# Designing a minibinder against a DUF305 domain-containing protein

The surface this binder covers is formed mainly by two helical stretches and the short loop between them, where acidic side chains lie among nonpolar ones. It belongs to a DUF305 domain-containing protein from Alphaproteobacteria. The binder has 67 residues and meets it with two helices.

Target sequence: MNIMKTALATAIATLAFSAPALAQDAGFESPEQCTDMSAVGEMDHSAMGHDGPADDTGSESVDLDAMPEHVQENMRRMAITMPAMEEGMMREDADVAFACAMIAHHQGAIDMAQVLLEYGDDPQMIELAGEIIAAQVGEIDKMTAWLVENAE

Starting binder sequence: QTEQEKAEEHPKQLQALEHIAGILTKARKELAGTDFSEKEHARRTKRIADVQKVYDAFAKRVKELEQ

Computed backbone of the complex, before any changes:
Amino acid sequence: MNIMKTALATAIATLAFSAPALAQDAGFESPEQCTDMSAVGEMDHSAMGHDGPADDTGSESVDLDAMPEHVQENMRRMAITMPAMEEGMMREDADVAFACAMIAHHQGAIDMAQVLLEYGDDPQMIELAGEIIAAQVGEIDKMTAWLVENAE
Amino acid sequence: QTEQEKAEEHPKQLQALEHIAGILTKARKELAGTDFSEKEHARRTKRIADVQKVYDAFAKRVKELEQ
């Protein structure tokens, strides 16, 4: 009973496919030089936003579940990168603030380009999205390396 | 230099590449698991090919950084 000729080629291919499905969710964290400013309790889980009634109004005025999936995914990713960009630009040193804010900004652009690759059909937009990812990941690498060497 | 040390040198490059790989995996799984119309199947097949070209170009760029 040896039907191994079909199983051999298929089994190798399937192992590579499983892990990436989970990477879509959370990914982005600013470099530690961009978030390590707060001995003051930037780890706020406690004080903020709990007594705001705004969260129920935001949900009701925009039904995200009714929107196309690419809209929902873009909004979900932007909810991570927009606050990171705002926090980064508030660094005291202007060069650090530029690098930190632009890293987050570029990640937002990369996220939108990746959403286009998942949901888009136009070959020109697909190619442009790829060019955006490649260029802006390279720029993130440069700014991150600069932060490691130059930020306190 | 180990594989882990290389990954730690270019983590954003590898993360982006892995994300594109995930998009391709999901798209191929949907194509294999769903009875699409002939037109929709052709559209999805072409999109996968176009995104695969993006992946291949980016993977080449990442490989060049490791050298």

Nothing here is measured in a laboratory: the structures are computed, and each outcome is a model's assessment of the predicted interface. Every step makes a mutation in the working design, the best binder so far, and is judged against it. All mutations are in the binder, and any residue numbered above 67 is the target's.

1. What happens with tyrosine in place of Ile23, on the first helix? Predicted affinity is lower. Isoleucine rests against the target's Gln114, Leu117 and Glu118, whereas tyrosine, with the binder in a different pose, meets Val137 and hydrogen-bonds to Asp141. The larger ring may not fit the original site. The starting sequence remains the working design.

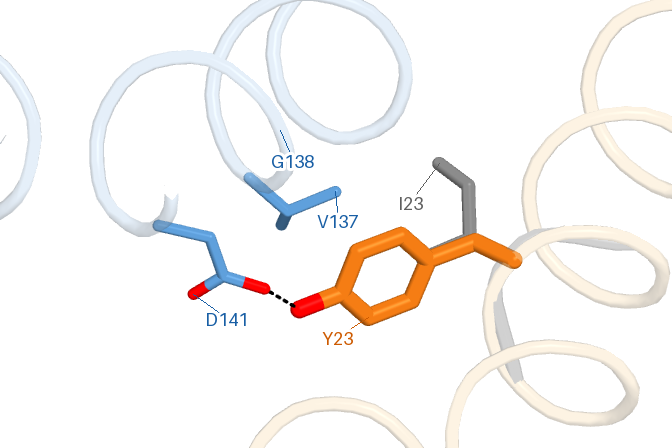
Tyrosine (orange) in place of Ile23 (gray), with target Val137, Gly138 and Asp141 (blue) and the old binder laid onto the new pose. Each close-up shows one of several predicted models, with close polar atoms joined by dashes; the discussion ignores those that don't recur across predictions.

2. How does leucine in place of Gln13, also on the first helix, fare? It is predicted to be highly advantageous. Glutamine lies against Val137 and hydrogen-bonds to Asp141, while leucine only grazes Ala134. The binder shifts: its Glu8 gains a salt bridge to Lys142, its Lys12 reaches Gly138 and its Gln15 reaches Val137. In exchange, its His19 and Ile20 lose their packing against Gln114 and Leu117, and its Lys26 loses a salt bridge to Glu118. The benefit probably comes from this reseating, and Leu13 joins the working design.

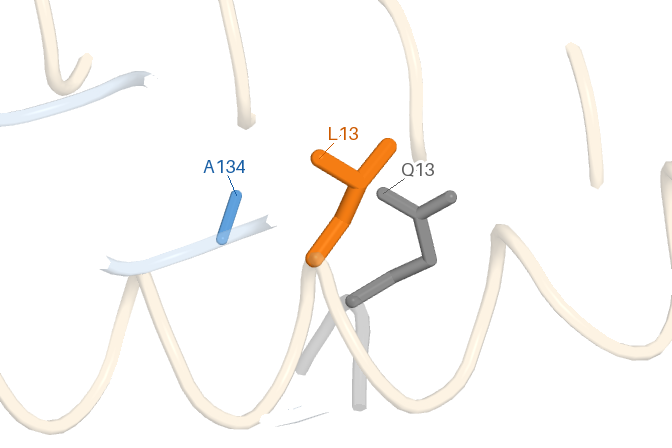
Leucine in place of Gln13 near target Ala134, with the old binder laid onto the new pose.

3. What does methionine in place of Arg47 do on the second helix? The variant is far less likely to bind, by the model. Arginine hydrogen-bonds to the backbone of Glu118, Tyr119 and Gly120 and forms a salt bridge with Asp121, where a target helix runs into the loop. Methionine's side chain offers neither charge nor hydrogen-bond donors, which may be why the model cannot place this binder reliably.

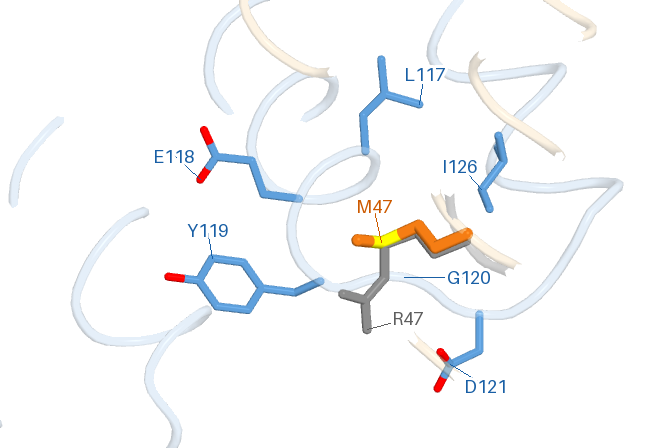
Methionine in place of Arg47, overlaid on the earlier pose beside target Leu117 through Asp121.

4. What should we expect from glutamate in place of His19, on the first helix? Predicted affinity is much lower. Both side chains hydrogen-bond to Gln114, but glutamate gives up histidine's contact with Ile133, and the binder's Gln15 loses its hydrogen bond to Asp141. A negative charge plausibly sits poorly beside a nonpolar residue on an already acidic surface.

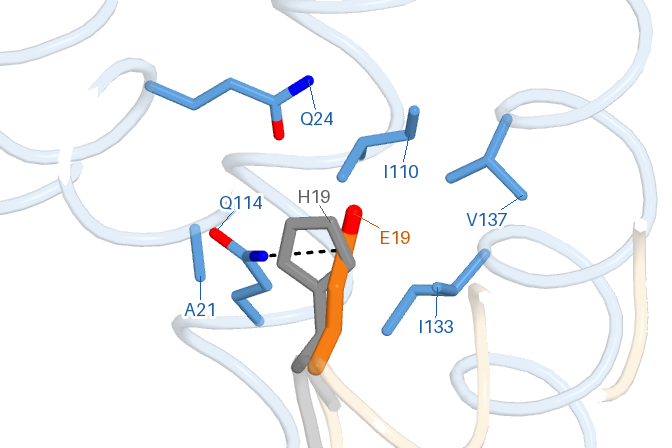
Glutamate in place of His19, with target residues including Ile110, Gln114, Ile133 and Val137.

5. And lysine in place of Phe58, toward the end of the second helix? This is expected to be a far weaker binder. The phenyl ring lies over Gly130 and Ala134, small residues that leave the face of the target helix exposed. With lysine, no dependable arrangement emerges, suggesting that a flexible, charged chain is a poor cover for that patch.

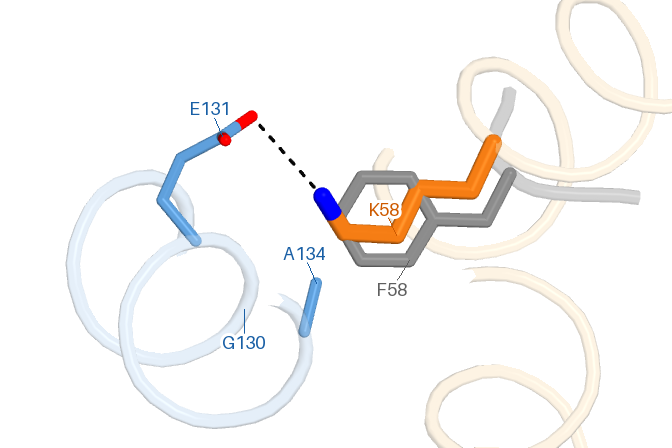
Lysine in place of Phe58, with target Gly130, Glu131 and Ala134.

6. What follows from phenylalanine in place of Val51, midway along the second helix? The mutation is predicted to be severely damaging. Valine makes a nonpolar contact with Leu117, and with phenylalanine the model is unsure where the binder belongs. Both side chains are hydrophobic, so the likely difficulty is the bulk of the ring.

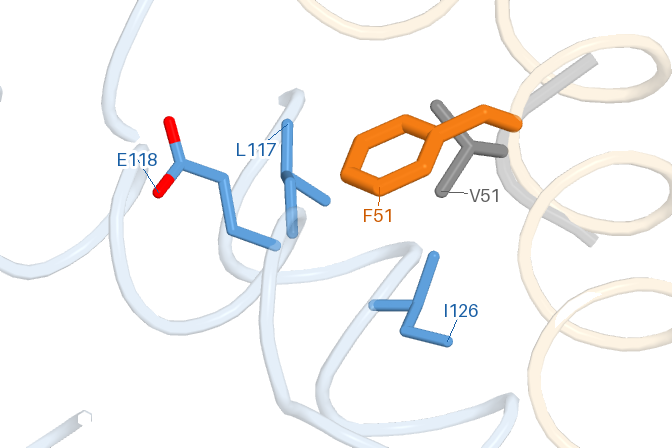
Phenylalanine in place of Val51, overlaid on the earlier pose with target Leu117, Glu118 and Ile126.

7. How does the second helix take lysine in place of Arg43? By the model, binding becomes much less likely. Lysine keeps arginine's contact and salt bridge with Asp121, and the binder's Lys26 even regains its salt bridge to Glu118. The contacts do not explain this result.

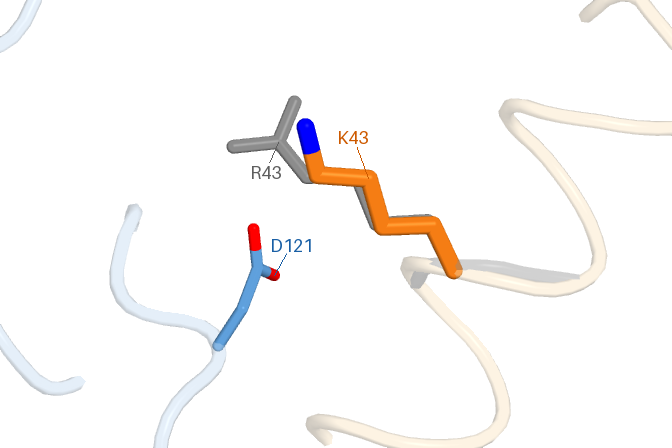
Lysine in place of Arg43 beside target Asp121, with the old binder laid onto the new pose.

8. What about lysine in place of Arg47? Predicted affinity is far lower. Where arginine holds both Asp121 and the nearby target backbone, lysine leaves the binder without a trustworthy placement. Positive charge alone seems insufficient, perhaps because a single amino group cannot span the backbone oxygens that arginine's broad guanidinium group reaches.

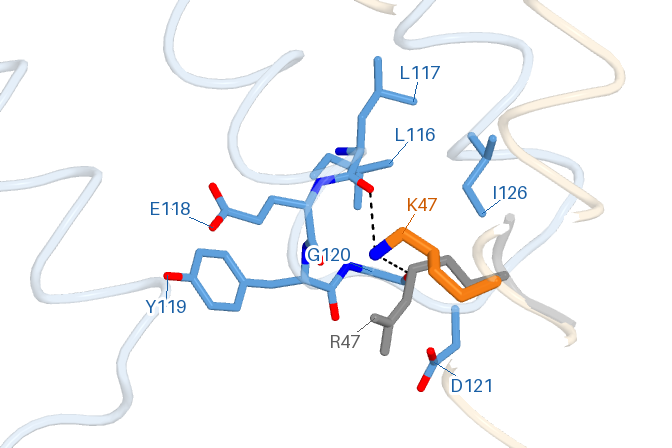
Lysine in place of Arg47, with target Leu116 through Asp121 and Ile126.

9. Where does histidine in place of Phe58 leave us? With what is expected to be a much weaker binder. Histidine keeps the contact with Ala134 and trades packing against Gly130 for a hydrogen bond to its backbone. Elsewhere, the binder's Glu8 loses its salt bridge to Lys142 and its Asp50 leaves Pro123. Taken with the lysine variant, this suggests that the patch prefers a nonpolar partner.

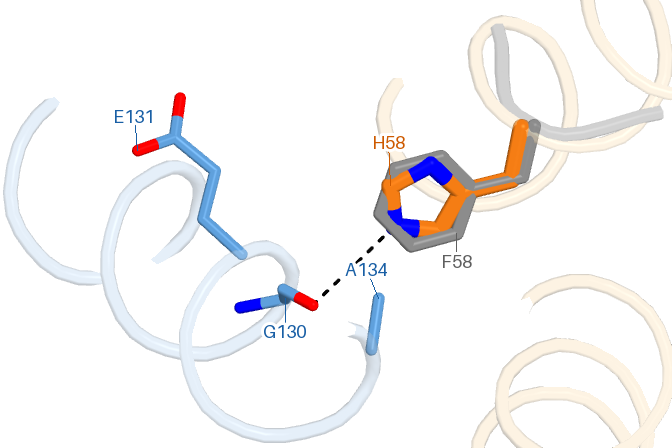
Histidine in place of Phe58, with target Gly130, Glu131 and Ala134.

10. What is the effect of valine in place of Arg47? It is predicted to be heavily damaging. Arginine's hydrogen bonds and salt bridge give way to a complex whose geometry the model cannot settle. Short and nonpolar, valine presumably has no means of engaging the target loop.

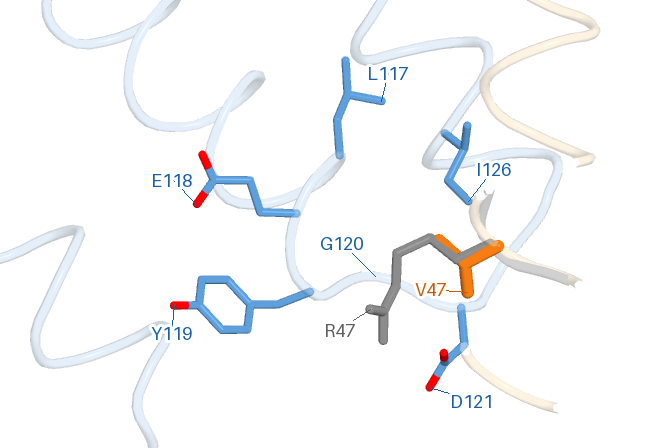
Valine in place of Arg47, overlaid on the earlier pose beside target Leu117 through Asp121.

11. How about methionine in place of Lys46, next door on the second helix? The model makes this variant far less likely to bind. Lysine only brushes Asp121 and Pro123, methionine holds no consistent contact, and the binder's Lys26 gains a salt bridge to Glu118. Losing a positive charge near an acidic loop could matter, but the contacts leave so large an effect unexplained.

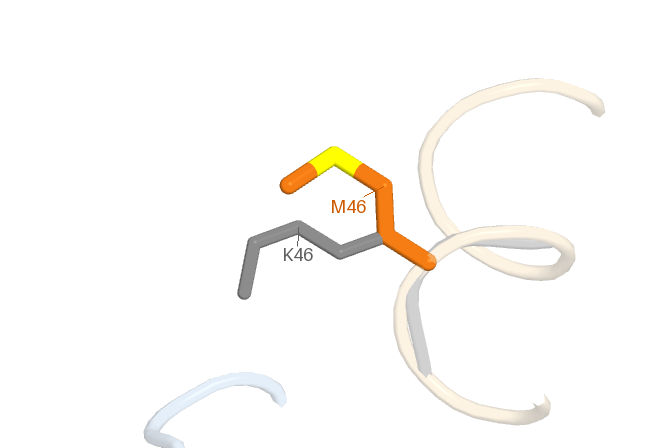
Methionine in place of Lys46, with the old binder laid onto the new pose and no target residue near enough to draw.

12. What comes of threonine in place of Lys12, on the first helix? Much lower predicted affinity. Lysine lies along Ala134 and Gly138, whereas the threonine variant has no well-defined position on the target. Lysine's long carbon chain can serve as a packing surface, and a short, branched residue that is less comfortable in helices may be unable to replace it.

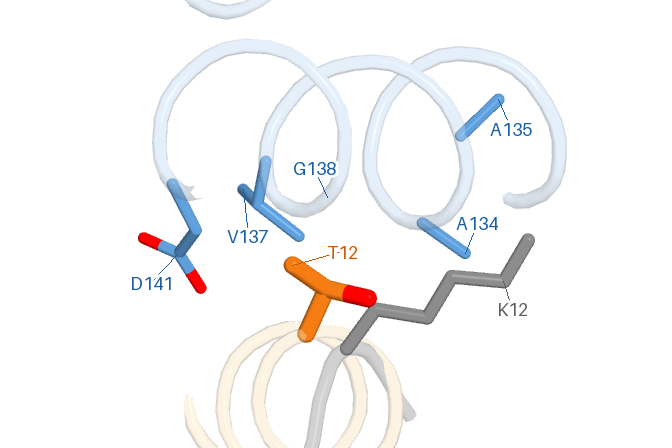
Threonine in place of Lys12, overlaid on the earlier pose near target Ala134, Val137, Gly138 and Asp141.

13. What does serine in place of Asp50 mean for the second helix? A far weaker binder is expected. Aspartate sits against Pro123 and Ile126, just beyond the target loop, and with serine the docking becomes uncertain. The smaller side chain may fill that space less well, or the missing charge may matter.

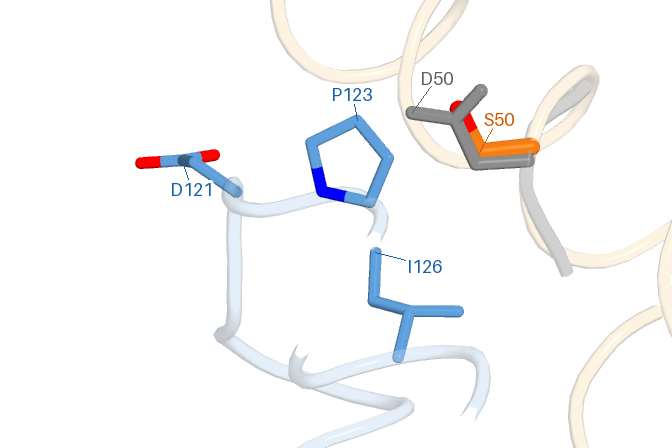
Serine in place of Asp50, overlaid on the earlier pose with target Asp121, Pro123 and Ile126.

14. And alanine in place of Asp50? This too is predicted to be very damaging. Alanine still touches Pro123 and Ile126, but the binder shifts. Its Glu8 leaves Lys142 and approaches the like-charged Asp141, its Lys12 moves from Gly138 to Val137, and its Gln15 loses Val137, although its Glu9 gains a backbone hydrogen bond with Asp141. Both replacements suggest that aspartate helps set the position of the whole binder.

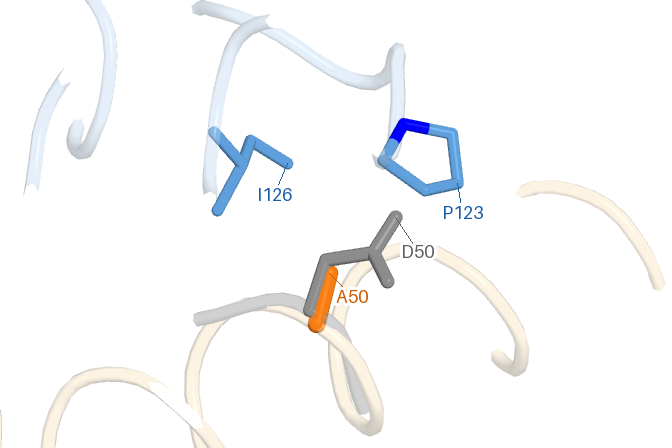
Alanine in place of Asp50 near target Pro123 and Ile126, with the old binder laid onto the new pose.

15. How does asparagine in place of Arg47 compare? It is much less likely to bind, according to the model. No convincing pose replaces the one in which arginine grips the loop. Asparagine can donate hydrogen bonds, but it is neutral and probably too short to reach the same partners.

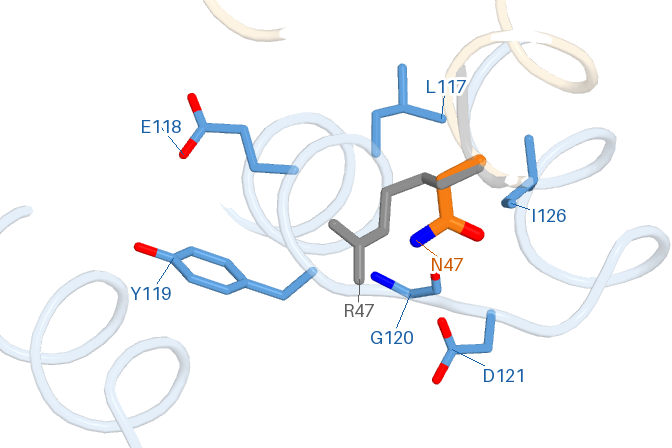
Asparagine in place of Arg47, overlaid on the earlier pose beside target Leu117 through Asp121.

16. What happens with serine in place of Pro11, on the first helix? The mutation is predicted to be advantageous. Proline has no lasting contact with the target and serine only skims Asp141, so direct contacts explain little. Proline lacks the backbone amide hydrogen that a helix uses, and replacing it may steady the stretch carrying the binder's Glu8 and Lys12. The working design now has Ser11 as well as Leu13.

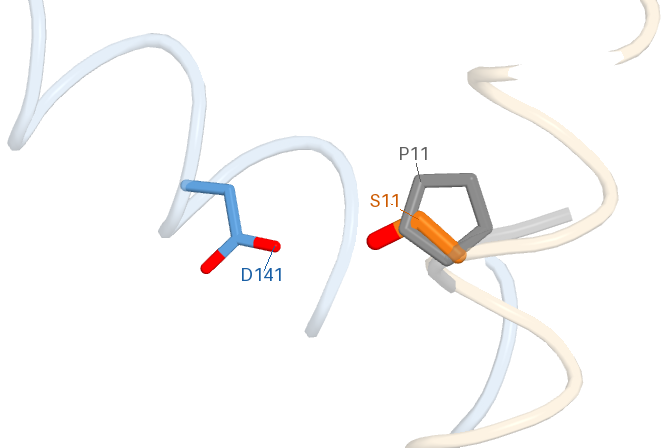
Serine in place of Pro11, with target Asp141.

17. What would phenylalanine in place of Val54 do on the second helix? Predicted affinity comes out far lower. Valine rests on Ile126, while the ring goes to Glu127, Gly130 and Glu131. The binder's Val51 moves from Leu117 to Ile126, its Asp50 loses Ile126, and its Lys26 pairs with Glu118. The added bulk appears to disturb the close fit of the neighbouring small residues.

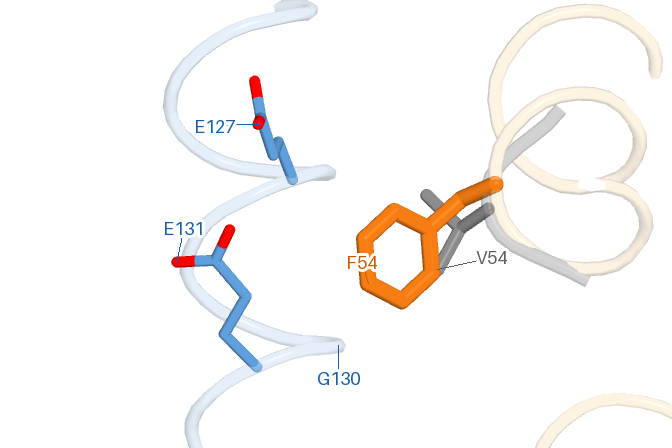
Phenylalanine in place of Val54 near target Glu127, Gly130 and Glu131, with the old binder laid onto the new pose.

18. How does isoleucine in place of His19 turn out? It is expected to give a stronger binder. Histidine hydrogen-bonds to Gln114 and touches Ile133, while isoleucine forgoes the bond and nestles against both. Since glutamate keeps that bond yet fares badly, nonpolar packing seems to count for more here. Ile19 enters the working design.

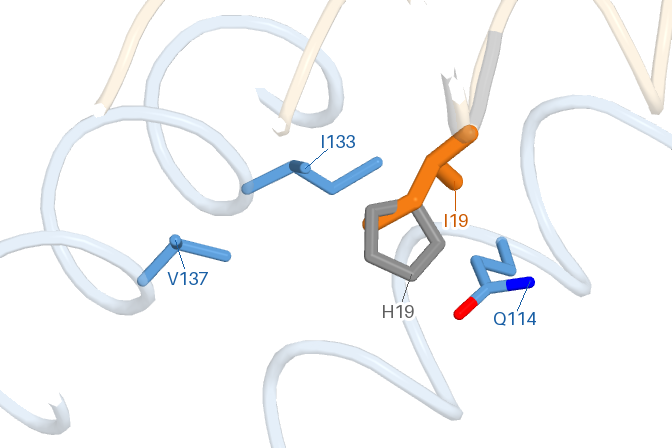
Isoleucine in place of His19 near target Gln114, Ile133 and Val137, with the old binder laid onto the new pose.

19. What do we get from tyrosine in place of Arg47? A mutation predicted to be strongly damaging. With arginine's links to the target backbone and Asp121 removed, the model finds no secure seat for the binder. Tyrosine has length and a hydroxyl group, but its rigid, uncharged ring apparently cannot do the same work.

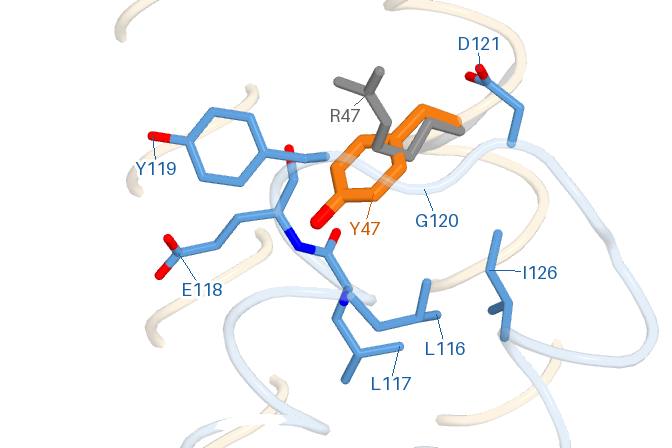
Tyrosine in place of Arg47, overlaid on the earlier pose beside target Leu116 through Asp121.

The best design of the series is that of step 18, with serine in place of Pro11, leucine in place of Gln13 and isoleucine in place of His19. Its predicted affinity is far higher than that of the start, and its interface is modelled with confidence.

Final binder sequence: QTEQEKAEEHSKLLQALEIIAGILTKARKELAGTDFSEKEHARRTKRIADVQKVYDAFAKRVKELEQ

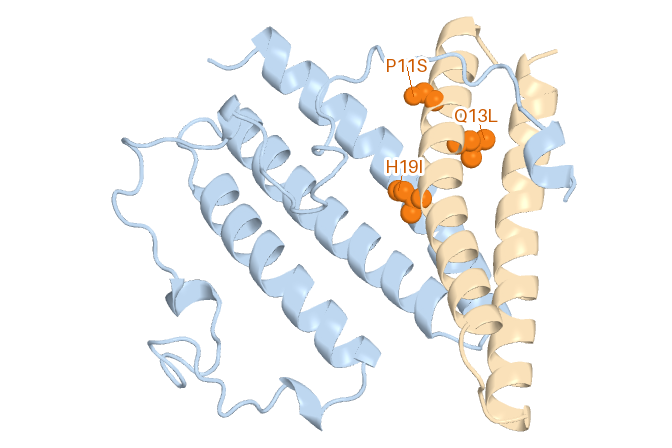
The whole final complex, with the target pale blue, the binder pale orange and the side chains that differ from the start as orange spheres.

So what does this target want from a binder? On the binder's second helix, the predictions favor arginine at position 47, where it engages both Asp121 and the backbone from Glu118 to Gly120. Methionine, lysine, valine, asparagine and tyrosine all fall far short. They also favor keeping the binder's Arg43 and Lys46 nearby, for reasons the contacts leave open, and its Asp50 against Pro123 and Ile126. Further along, they prefer compact valines at 51 and 54, facing Leu117 and Ile126, and a nonpolar ring at 58, over Gly130 and Ala134.

On the first helix, the predictions favor isoleucine at 19 and 23, around the target's Gln114, and a long lysine at 12. Leucine at 13 and serine at 11 seem to help indirectly, in a pose where the binder's Glu8 pairs with Lys142 and its Gln15 hydrogen-bonds to Asp141. The things to avoid, by the model, are aromatic bulk at 23, 51 and 54, negative charge at 19, polar side chains at 58, small neutral ones at 50, proline at 11, and treating lysine as a stand-in for either arginine at the target loop.